The target is a DUF7079 family protein from Reinekea marina. Its site spans helices and loops, with an acidic stretch beside a patch of leucines and aromatic residues.

Target sequence: MMMSQINLNKRKPVWVALSDLFLDTDVTRYYENIVRVCVESDYSPEEIRLILFDEVAPAVSKNLLSVAGEWSGFDKGWLIEEIIRGIRRKKPFFGFLNKWTKTIGIKHYLKEHWSVLEPRIVALRDGA

Starting nanobody: QVQLVESGGGLVQAGGSLRLSCGASGTISNLSLIGWYRQASGKQRELVASILFGDVLVYADSVKGRFTISRDNAKNTVYLQMNSLKPEDTAVYYCKAVRFRRDGEYAYWGQGTQVTVSS

Co-folded model of the target and the binder:
């Protein structure tokens, strides 16, 4: 029942902000907004890391590698629906295989970005 | 817009090697994906090997250990080194590139190059 436990109003802004890490531009320009949205969400840094690596990255990487080419752009509406489909289809066995074959590589790419984002989220929440 | 042109296909005996090249007409840095797919006669096109986000290598299980993808950004070229070729590798090989943008889909395919592996 993973979908029934997600507050979509809280979660959707975080999904959209984190997805900026996958655009074909200098994504460091989005760090300030990503940090702000994450801080405002009240998710812990660990929760945000899991959202990025286990929800956003699999949806983006699955569609990226697809042959079918039903890729009509990277708009917010499409992104949100694709993430939801990935969560709803996820069974422990299939999710496990997907992580091993596709998302492990994307986790390596994202580790560099996460190493910058996490300290900034922590710092802003401390009120410094 | 990016144009992709494959080359290096041909006929080779089983156990042999080929190197495919995919030349791009424009800059390929910052591509979300560049890589190789193949389509055998009567079958669906499938992933062979790709480079995600300039750094992440993905291989189909059937080619791991035999095929190597690489790229040369100065030449705007991606390579597929194919060793220990098998008749099952016979297919048309296509180069694909993808760019993620908020306002549009930018996926590009080459015209393909035939690889035939005789037994």
């Amino acid at each position: 029942m993973m979908m029934s436990q997600i507050n979509l109003n809280k979660r959707k802004p975080v999904w959209v902000a984190l997805s900026d890490l996958f655009l074909d531009t200098d994504v460091t320009r989005y760090y300030e907004n990503i940090v702000r949205v994450c801080v405002e969400s009240d998710y812990s840094p660990e929760e945000i890391r899991l959202i990025l690596f286990d929800e956003v990255a699999p949806a983006v990487s699955k569609n990226l590698l697809s042959v079918a080419g039903e890729w009509s752009g990277f708009d917010k509406g499409w992104l949100i629906e694709e993430i939801i489909r990935g969560i709803r289809r996820k069974k422990p066995f299939f999710g496990f295989l997907n992580k091993w074959t596709k998302t492990i590589g994307i986790k390596h790419y994202l580790k560099e970005h996460w190493s910058v984002l996490e300290p900034r989220i922590v710092a802003l929440r401390d009120g410094a | 817009q990016v144009q992709l042109v494959e080359s290096g296909g041909g006929l080779v005996q089983a156990g042999g090697s080929l190197r495919l090249s995919c030349g791009a007409s424009g800059t390929i840095s910052n591509l979300s994906l560049i890589g190789w797919y193949r389509q055998a006669s009567g079958k669906q096109r499938e992933l062979v090997a790709s480079i995600l986000f300039g750094d992440v290598l993905v291989y189909a299980d059937s080619v791991k250990g035999r095929f190597t993808i690489s790229r040369d950004n100065a030449k705007n070229t991606v390579y597929l080194q194919m060793n220990s070729l098998k008749p099952e590798d016979t297919a048309v090989y296509y180069c694909k590139a993808v760019r993620f943008r908020r306002d549009g889909e930018y996926a590009y395919w080459g015209q393909g190059t035939q690889v035939t592996v005789s037994s």

Numbering runs sequentially along each chain, without an antibody scheme. All structures and binding effects here are computed rather than measured.

At the start, the binder's CDR1, CDR2 and framework cover target Leu64, Leu65 and Val67, while CDR3 arginines reach target Asp20 and Asp24. Each mutant is built on, and compared with, the best binder so far, called the working design.

Consider Phe100Ile+Arg101Tyr. It leaves predicted binding about the same and is not kept. In CDR3, Ile100 retains the backbone hydrogen bond to target Asp24 but trades target Phe22 and Val60 for Phe74. Tyr101 gives up the salt bridge to Asp24, with no evident net cost for the pair.

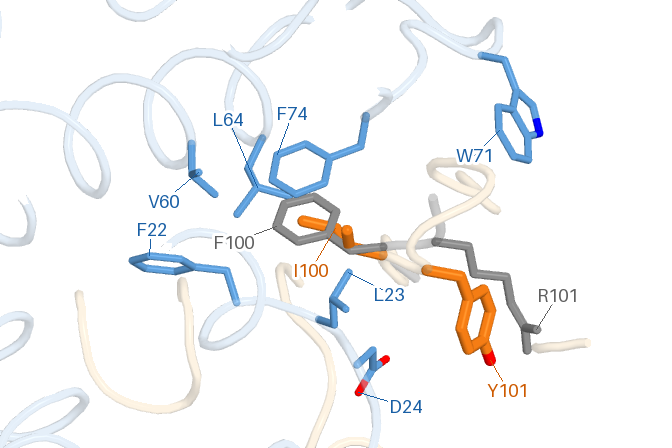
Phe100Ile+Arg101Tyr near target Leu23, Asp24, Leu64 and Phe74, with old side chains gray, new ones orange and target residues blue. These views use one predicted model apiece and draw its polar contacts as dashes; a bond that most other predictions lack is treated as absent in the text.

The predicted affinity of Ser32Glu+Ser50Arg+Arg102Pro, set against the working design, comes out behind. No reliable complex emerges, so any cause is inferred. Proline cannot reproduce Arg102's salt bridge to target Asp20 or its hydrogen bond to Ser19, and CDR1 Glu32 would bring negative charge close to target Asp24.

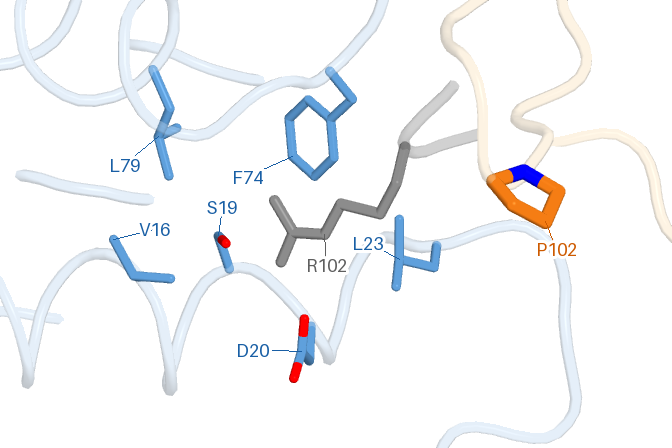
Arg102Pro overlaid on the earlier pose, near target Ser19, Asp20 and Phe74.

After Phe100Arg, the binder is expected to gain affinity. Like the phenylalanine, this CDR3 arginine lies against target Phe22 and Leu23 and bonds to the Asp24 backbone, but it adds a hydrogen bond to the target's Val60 backbone. A long chain with a polar tip seems to suit this partly nonpolar spot, even though binder Arg101 loses its salt bridge. The change is carried forward.

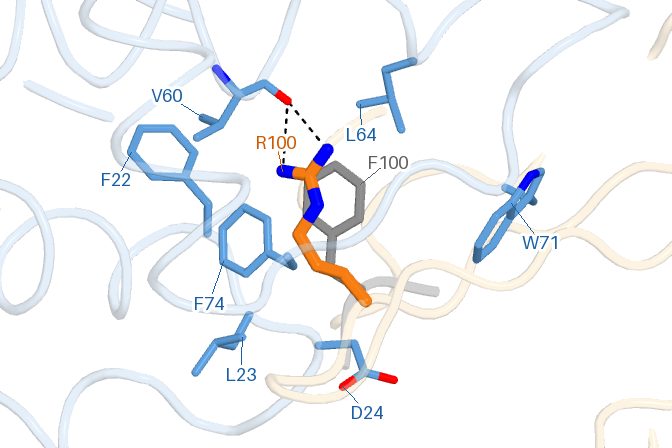
Phe100Arg among target Phe22, Leu23, Asp24 and Val60.

For Ser32Ala+Phe53Tyr+Arg99Asp, predicted binding worsens sharply, and the binder cannot be placed with confidence. CDR3 Arg99 pairs with target Asp24, which an aspartate would probably repel. In CDR2, Tyr53 also brings a hydroxyl to where phenylalanine sits among target Phe22, Leu64, Ile106 and Tyr109. The blame cannot be divided.

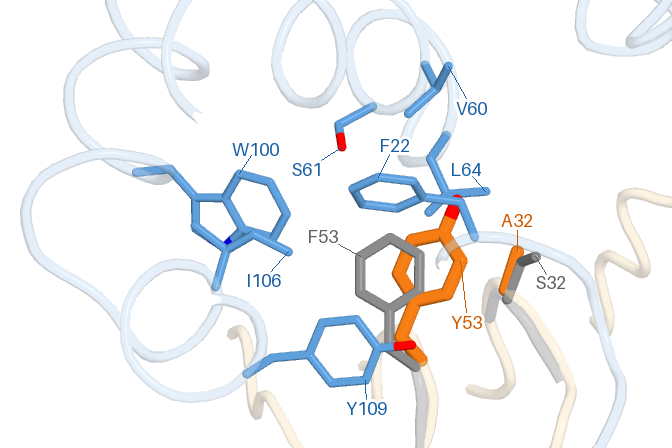
Phe53Tyr+Ser32Ala overlaid on the earlier pose, near target Phe22, Leu64, Ile106 and Tyr109.

Modelled binding strength for Ser32Asn+Glu105Leu is higher than for the working design. Ser32 simply rests on target Leu64, whereas Asn32 also hydrogen-bonds to the backbone of target Phe22 and Leu23. In CDR3, Leu105 settles against target Asn63, replacing a glutamate that only skims the surface. Binder Arg100 shifts its hydrogen bonding from target Val60 to Ser19. Both changes are kept.

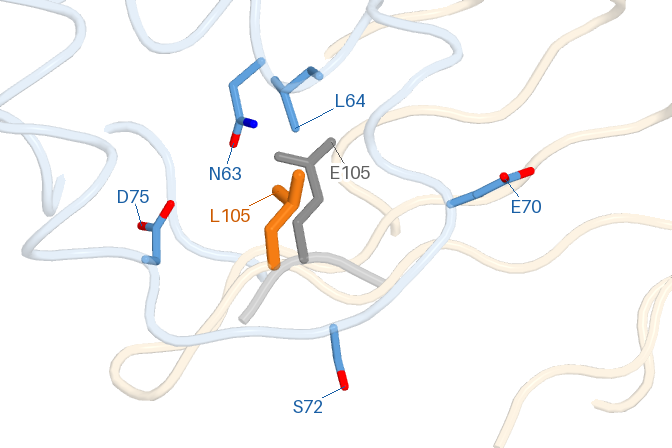
Glu105Leu beside target Asn63, Leu64 and Glu70.

The complex bearing Phe53Ser+Gly104Glu is predicted to be much looser. Ser53 only grazes target Tyr109, leaving the hydrophobic cluster that the phenylalanine ring occupies. CDR3 Glu104 gains a backbone hydrogen bond with target Phe74, apparently too little to compensate.

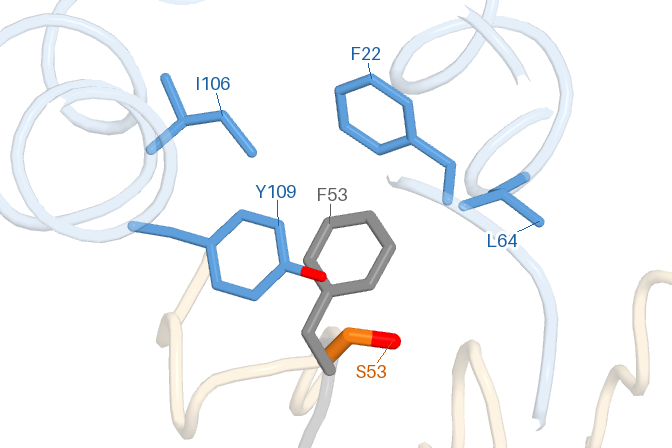
Phe53Ser facing target Phe22, Leu64, Ile106 and Tyr109.

Take Leu33Arg+Val58Ile+Arg100Asp+Leu105Glu. It badly hurts predicted binding and yields no dependable pose. Arg33 would put a charge where CDR1 meets target Leu64 and Leu65. Asp100 would probably forfeit the arginine's bonds to target Ser19 while facing an acidic surface. Either could be costly.

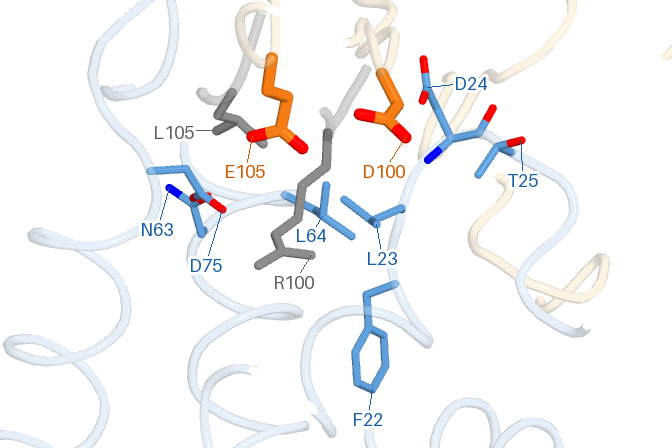
Arg100Asp+Leu105Glu overlaid on the earlier pose, near target Leu23, Asp24 and Asn63.

The computed affinity of Arg99Gly comes out behind that of the working design. Glycine removes both the packing and the salt bridge with target Asp24, and a new contact between binder Leu105 and target Trp71 does not make up the loss. As a lone change, it ties the drop directly to position 99.

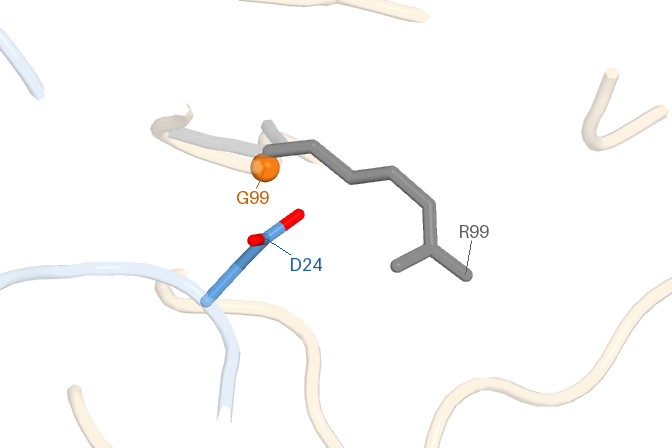
Arg99Gly beside target Asp24.

After Asn30Lys+Arg101Lys+Arg102Lys, the binder shows a predicted gain in affinity. Lys101 forms a salt bridge with target Asp24, which Arg101 hardly reaches in the working design, and Lys102 preserves the bridge to target Asp20. CDR1 Lys30 stays at the margin. The added charge pair is a plausible cause, though it is not isolated, and all three changes go forward.

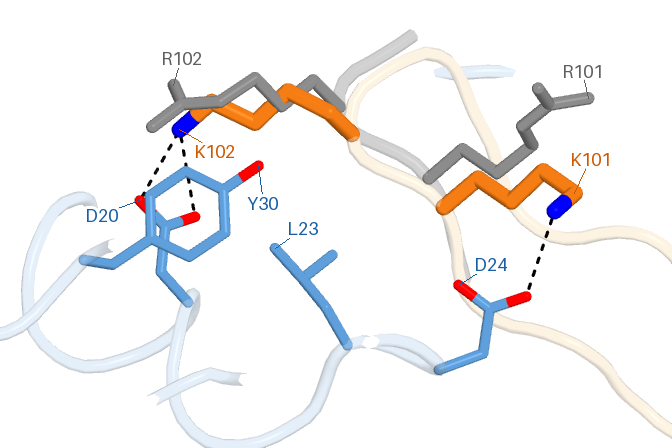
Arg101Lys+Arg102Lys near target Asp20, Leu23, Asp24 and Tyr30.

With Asp55Gly, predicted binding holds about level. Neither residue at this CDR2 position makes lasting contact with the target, and the working design stays as it is.

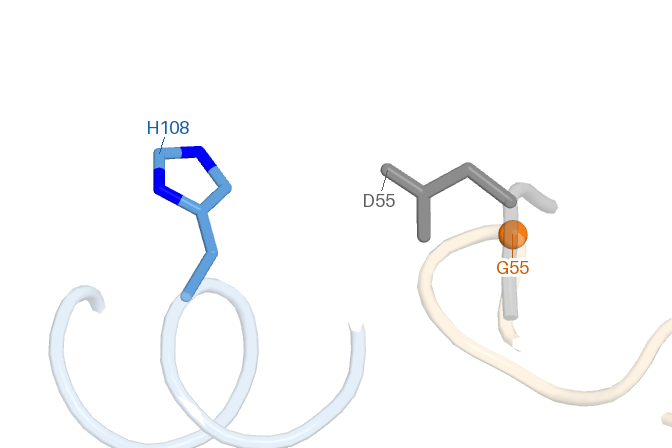
Asp55Gly shown with target His108.

Modelled binding strength for Leu31Phe+Ile34Val+Leu52Met+Asp55Gly is higher than for the working design. CDR2 Met52 keeps the leucine's contacts with target Ser61 and Leu65 and also reaches Leu64, perhaps because its flexible chain fits the patch better. The other three positions have no stable contact with the target, although the CDR1 changes could act through loop shape. All four are kept.

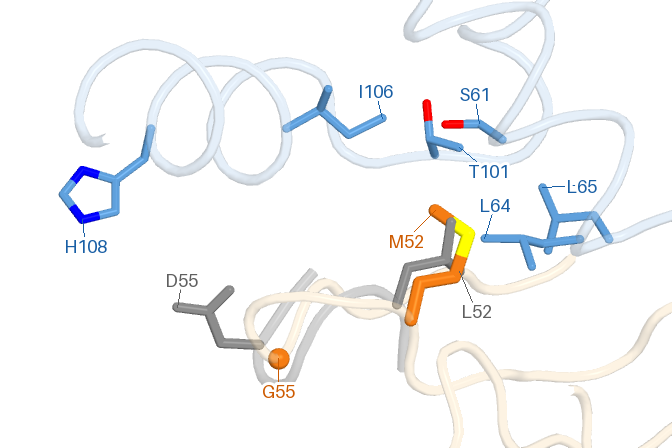
Leu52Met+Asp55Gly shown with target Ser61, Leu64, Leu65 and His108.

The complex bearing Val56Ile+Lys101Gly+Lys102Arg+Asp103Asn is expected to be looser. Ile56 covers target Gly105 and Ile106 as valine does, Arg102 still pairs with target Asp20, and Asn103 remains peripheral. The clearest loss is Lys101's salt bridge to target Asp24. Earlier mutants lose that bridge without a net penalty, however, so glycine's flexibility or the accompanying changes may also matter.

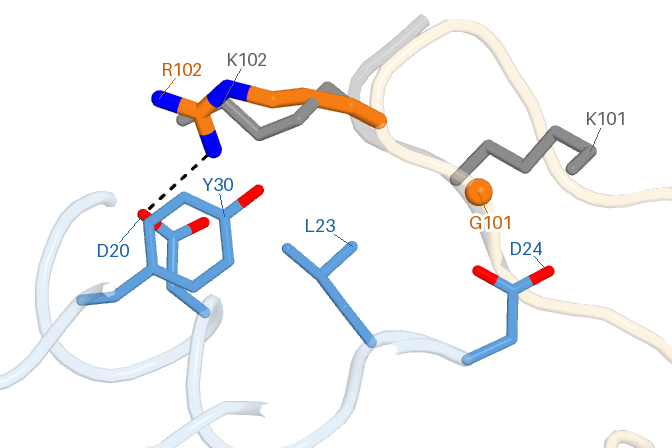
Lys101Gly+Lys102Arg near target Asp20, Leu23, Asp24 and Tyr30.

Consider Asn32Asp. It greatly weakens predicted binding. Aspartate still lies against target Asp24 and Leu64, but the hydrogen bonds to the backbone of target Phe22 and Leu23 disappear. The two side chains are nearly the same shape, so the likely cause is chemical: an amide donor becomes a negative charge next to an acidic residue.

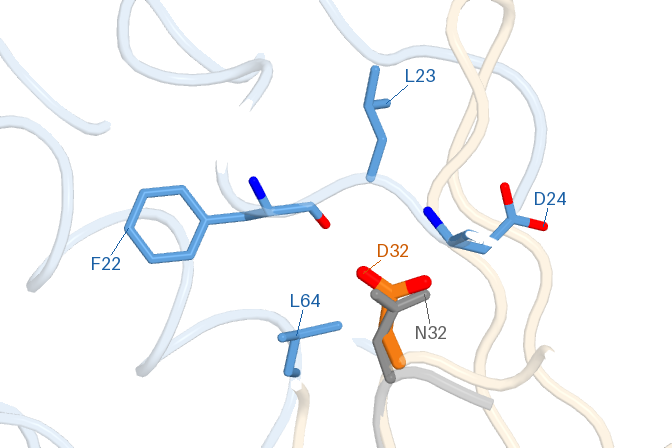
Asn32Asp among target Phe22, Leu23, Asp24 and Leu64.

The predicted affinity of Val56Ile+Leu57Ser+Arg99Val comes out far behind, with no trustworthy pose. Valine cannot replace Arg99's salt bridge to target Asp24, which fits the other losses at this position. The old contacts do not explain the size of the drop, since binder Leu57 only brushes target Lys102.

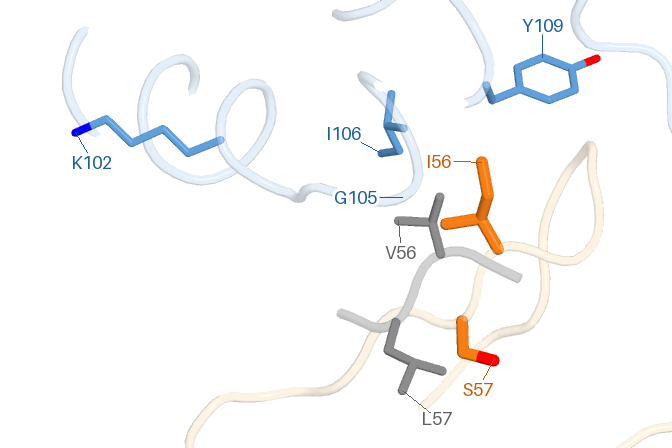
Val56Ile+Leu57Ser overlaid on the earlier pose, near target Lys102, Gly105 and Ile106.

After Leu33Arg+Gly104Tyr, the binder is expected to lose a great deal of affinity, and its placement is again uncertain. Arginine probably suits target Leu64 and Leu65 poorly compared with leucine, while tyrosine may crowd CDR3 near target Trp71 and Gly73. Neither change is tested alone.

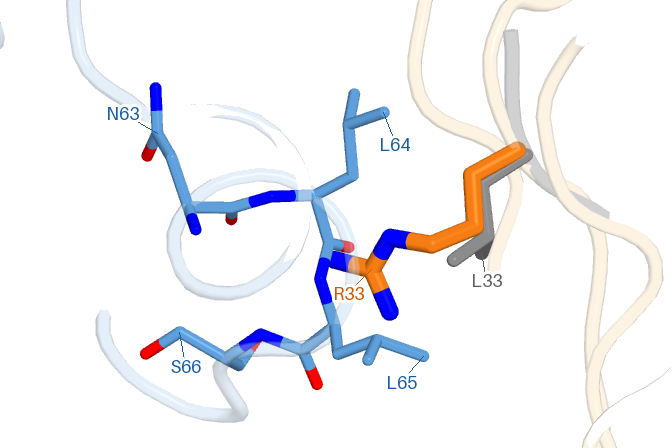
Leu33Arg overlaid on the earlier pose, near target Asn63, Leu64, Leu65 and Ser66.

The best design is the working design carrying Asn30Lys+Leu31Phe+Ser32Asn+Ile34Val+Leu52Met+Asp55Gly+Phe100Arg+Arg101Lys+Arg102Lys+Glu105Leu. It is predicted to bind far better than the starting nanobody, and its interface is modelled with confidence.

Final sequence: QVQLVESGGGLVQAGGSLRLSCGASGTISKFNLVGWYRQASGKQRELVASIMFGGVLVYADSVKGRFTISRDNAKNTVYLQMNSLKPEDTAVYYCKAVRRKKDGLYAYWGQGTQVTVSS

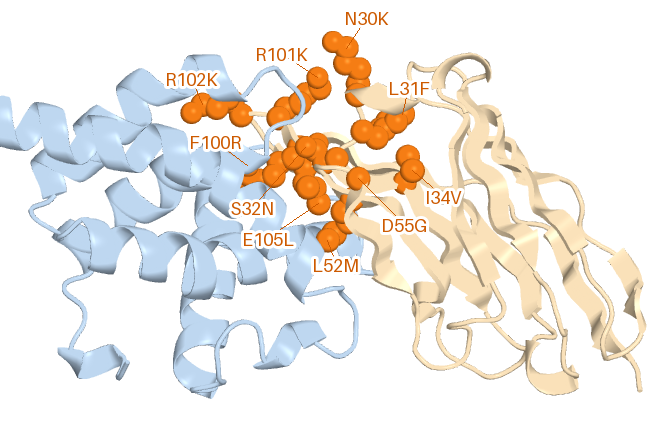
The final complex, with the target pale blue, the binder pale orange and side chains that differ from the start as orange spheres.

The predictions favor a binder that meets the target's Ser19 to Asp24 stretch with positive charges and hydrogen-bond donors. Single changes support binder Asn32 against the target backbone, Arg99 paired with target Asp24, and Arg100 combining packing with hydrogen bonds. Binder Lys101 and Lys102 supply further salt bridges to target Asp24 and Asp20, though their support comes from combined changes.

Over target Leu64, Leu65 and their neighbors, the predictions favor nonpolar side chains: binder Leu33, Met52 and Phe53, with Leu105 against target Asn63. These preferences also rest on combined changes. Framework Tyr37, Arg45 and Trp109 cover target Val67 but are never varied, while binder position 55 accepts aspartate or glycine.

The changes to avoid are aspartate at binder position 32 and removal of Arg99. With less certainty, the predictions also disfavor an acid at 100, arginine at 33, a small polar residue at 53, and larger residues in place of Gly104.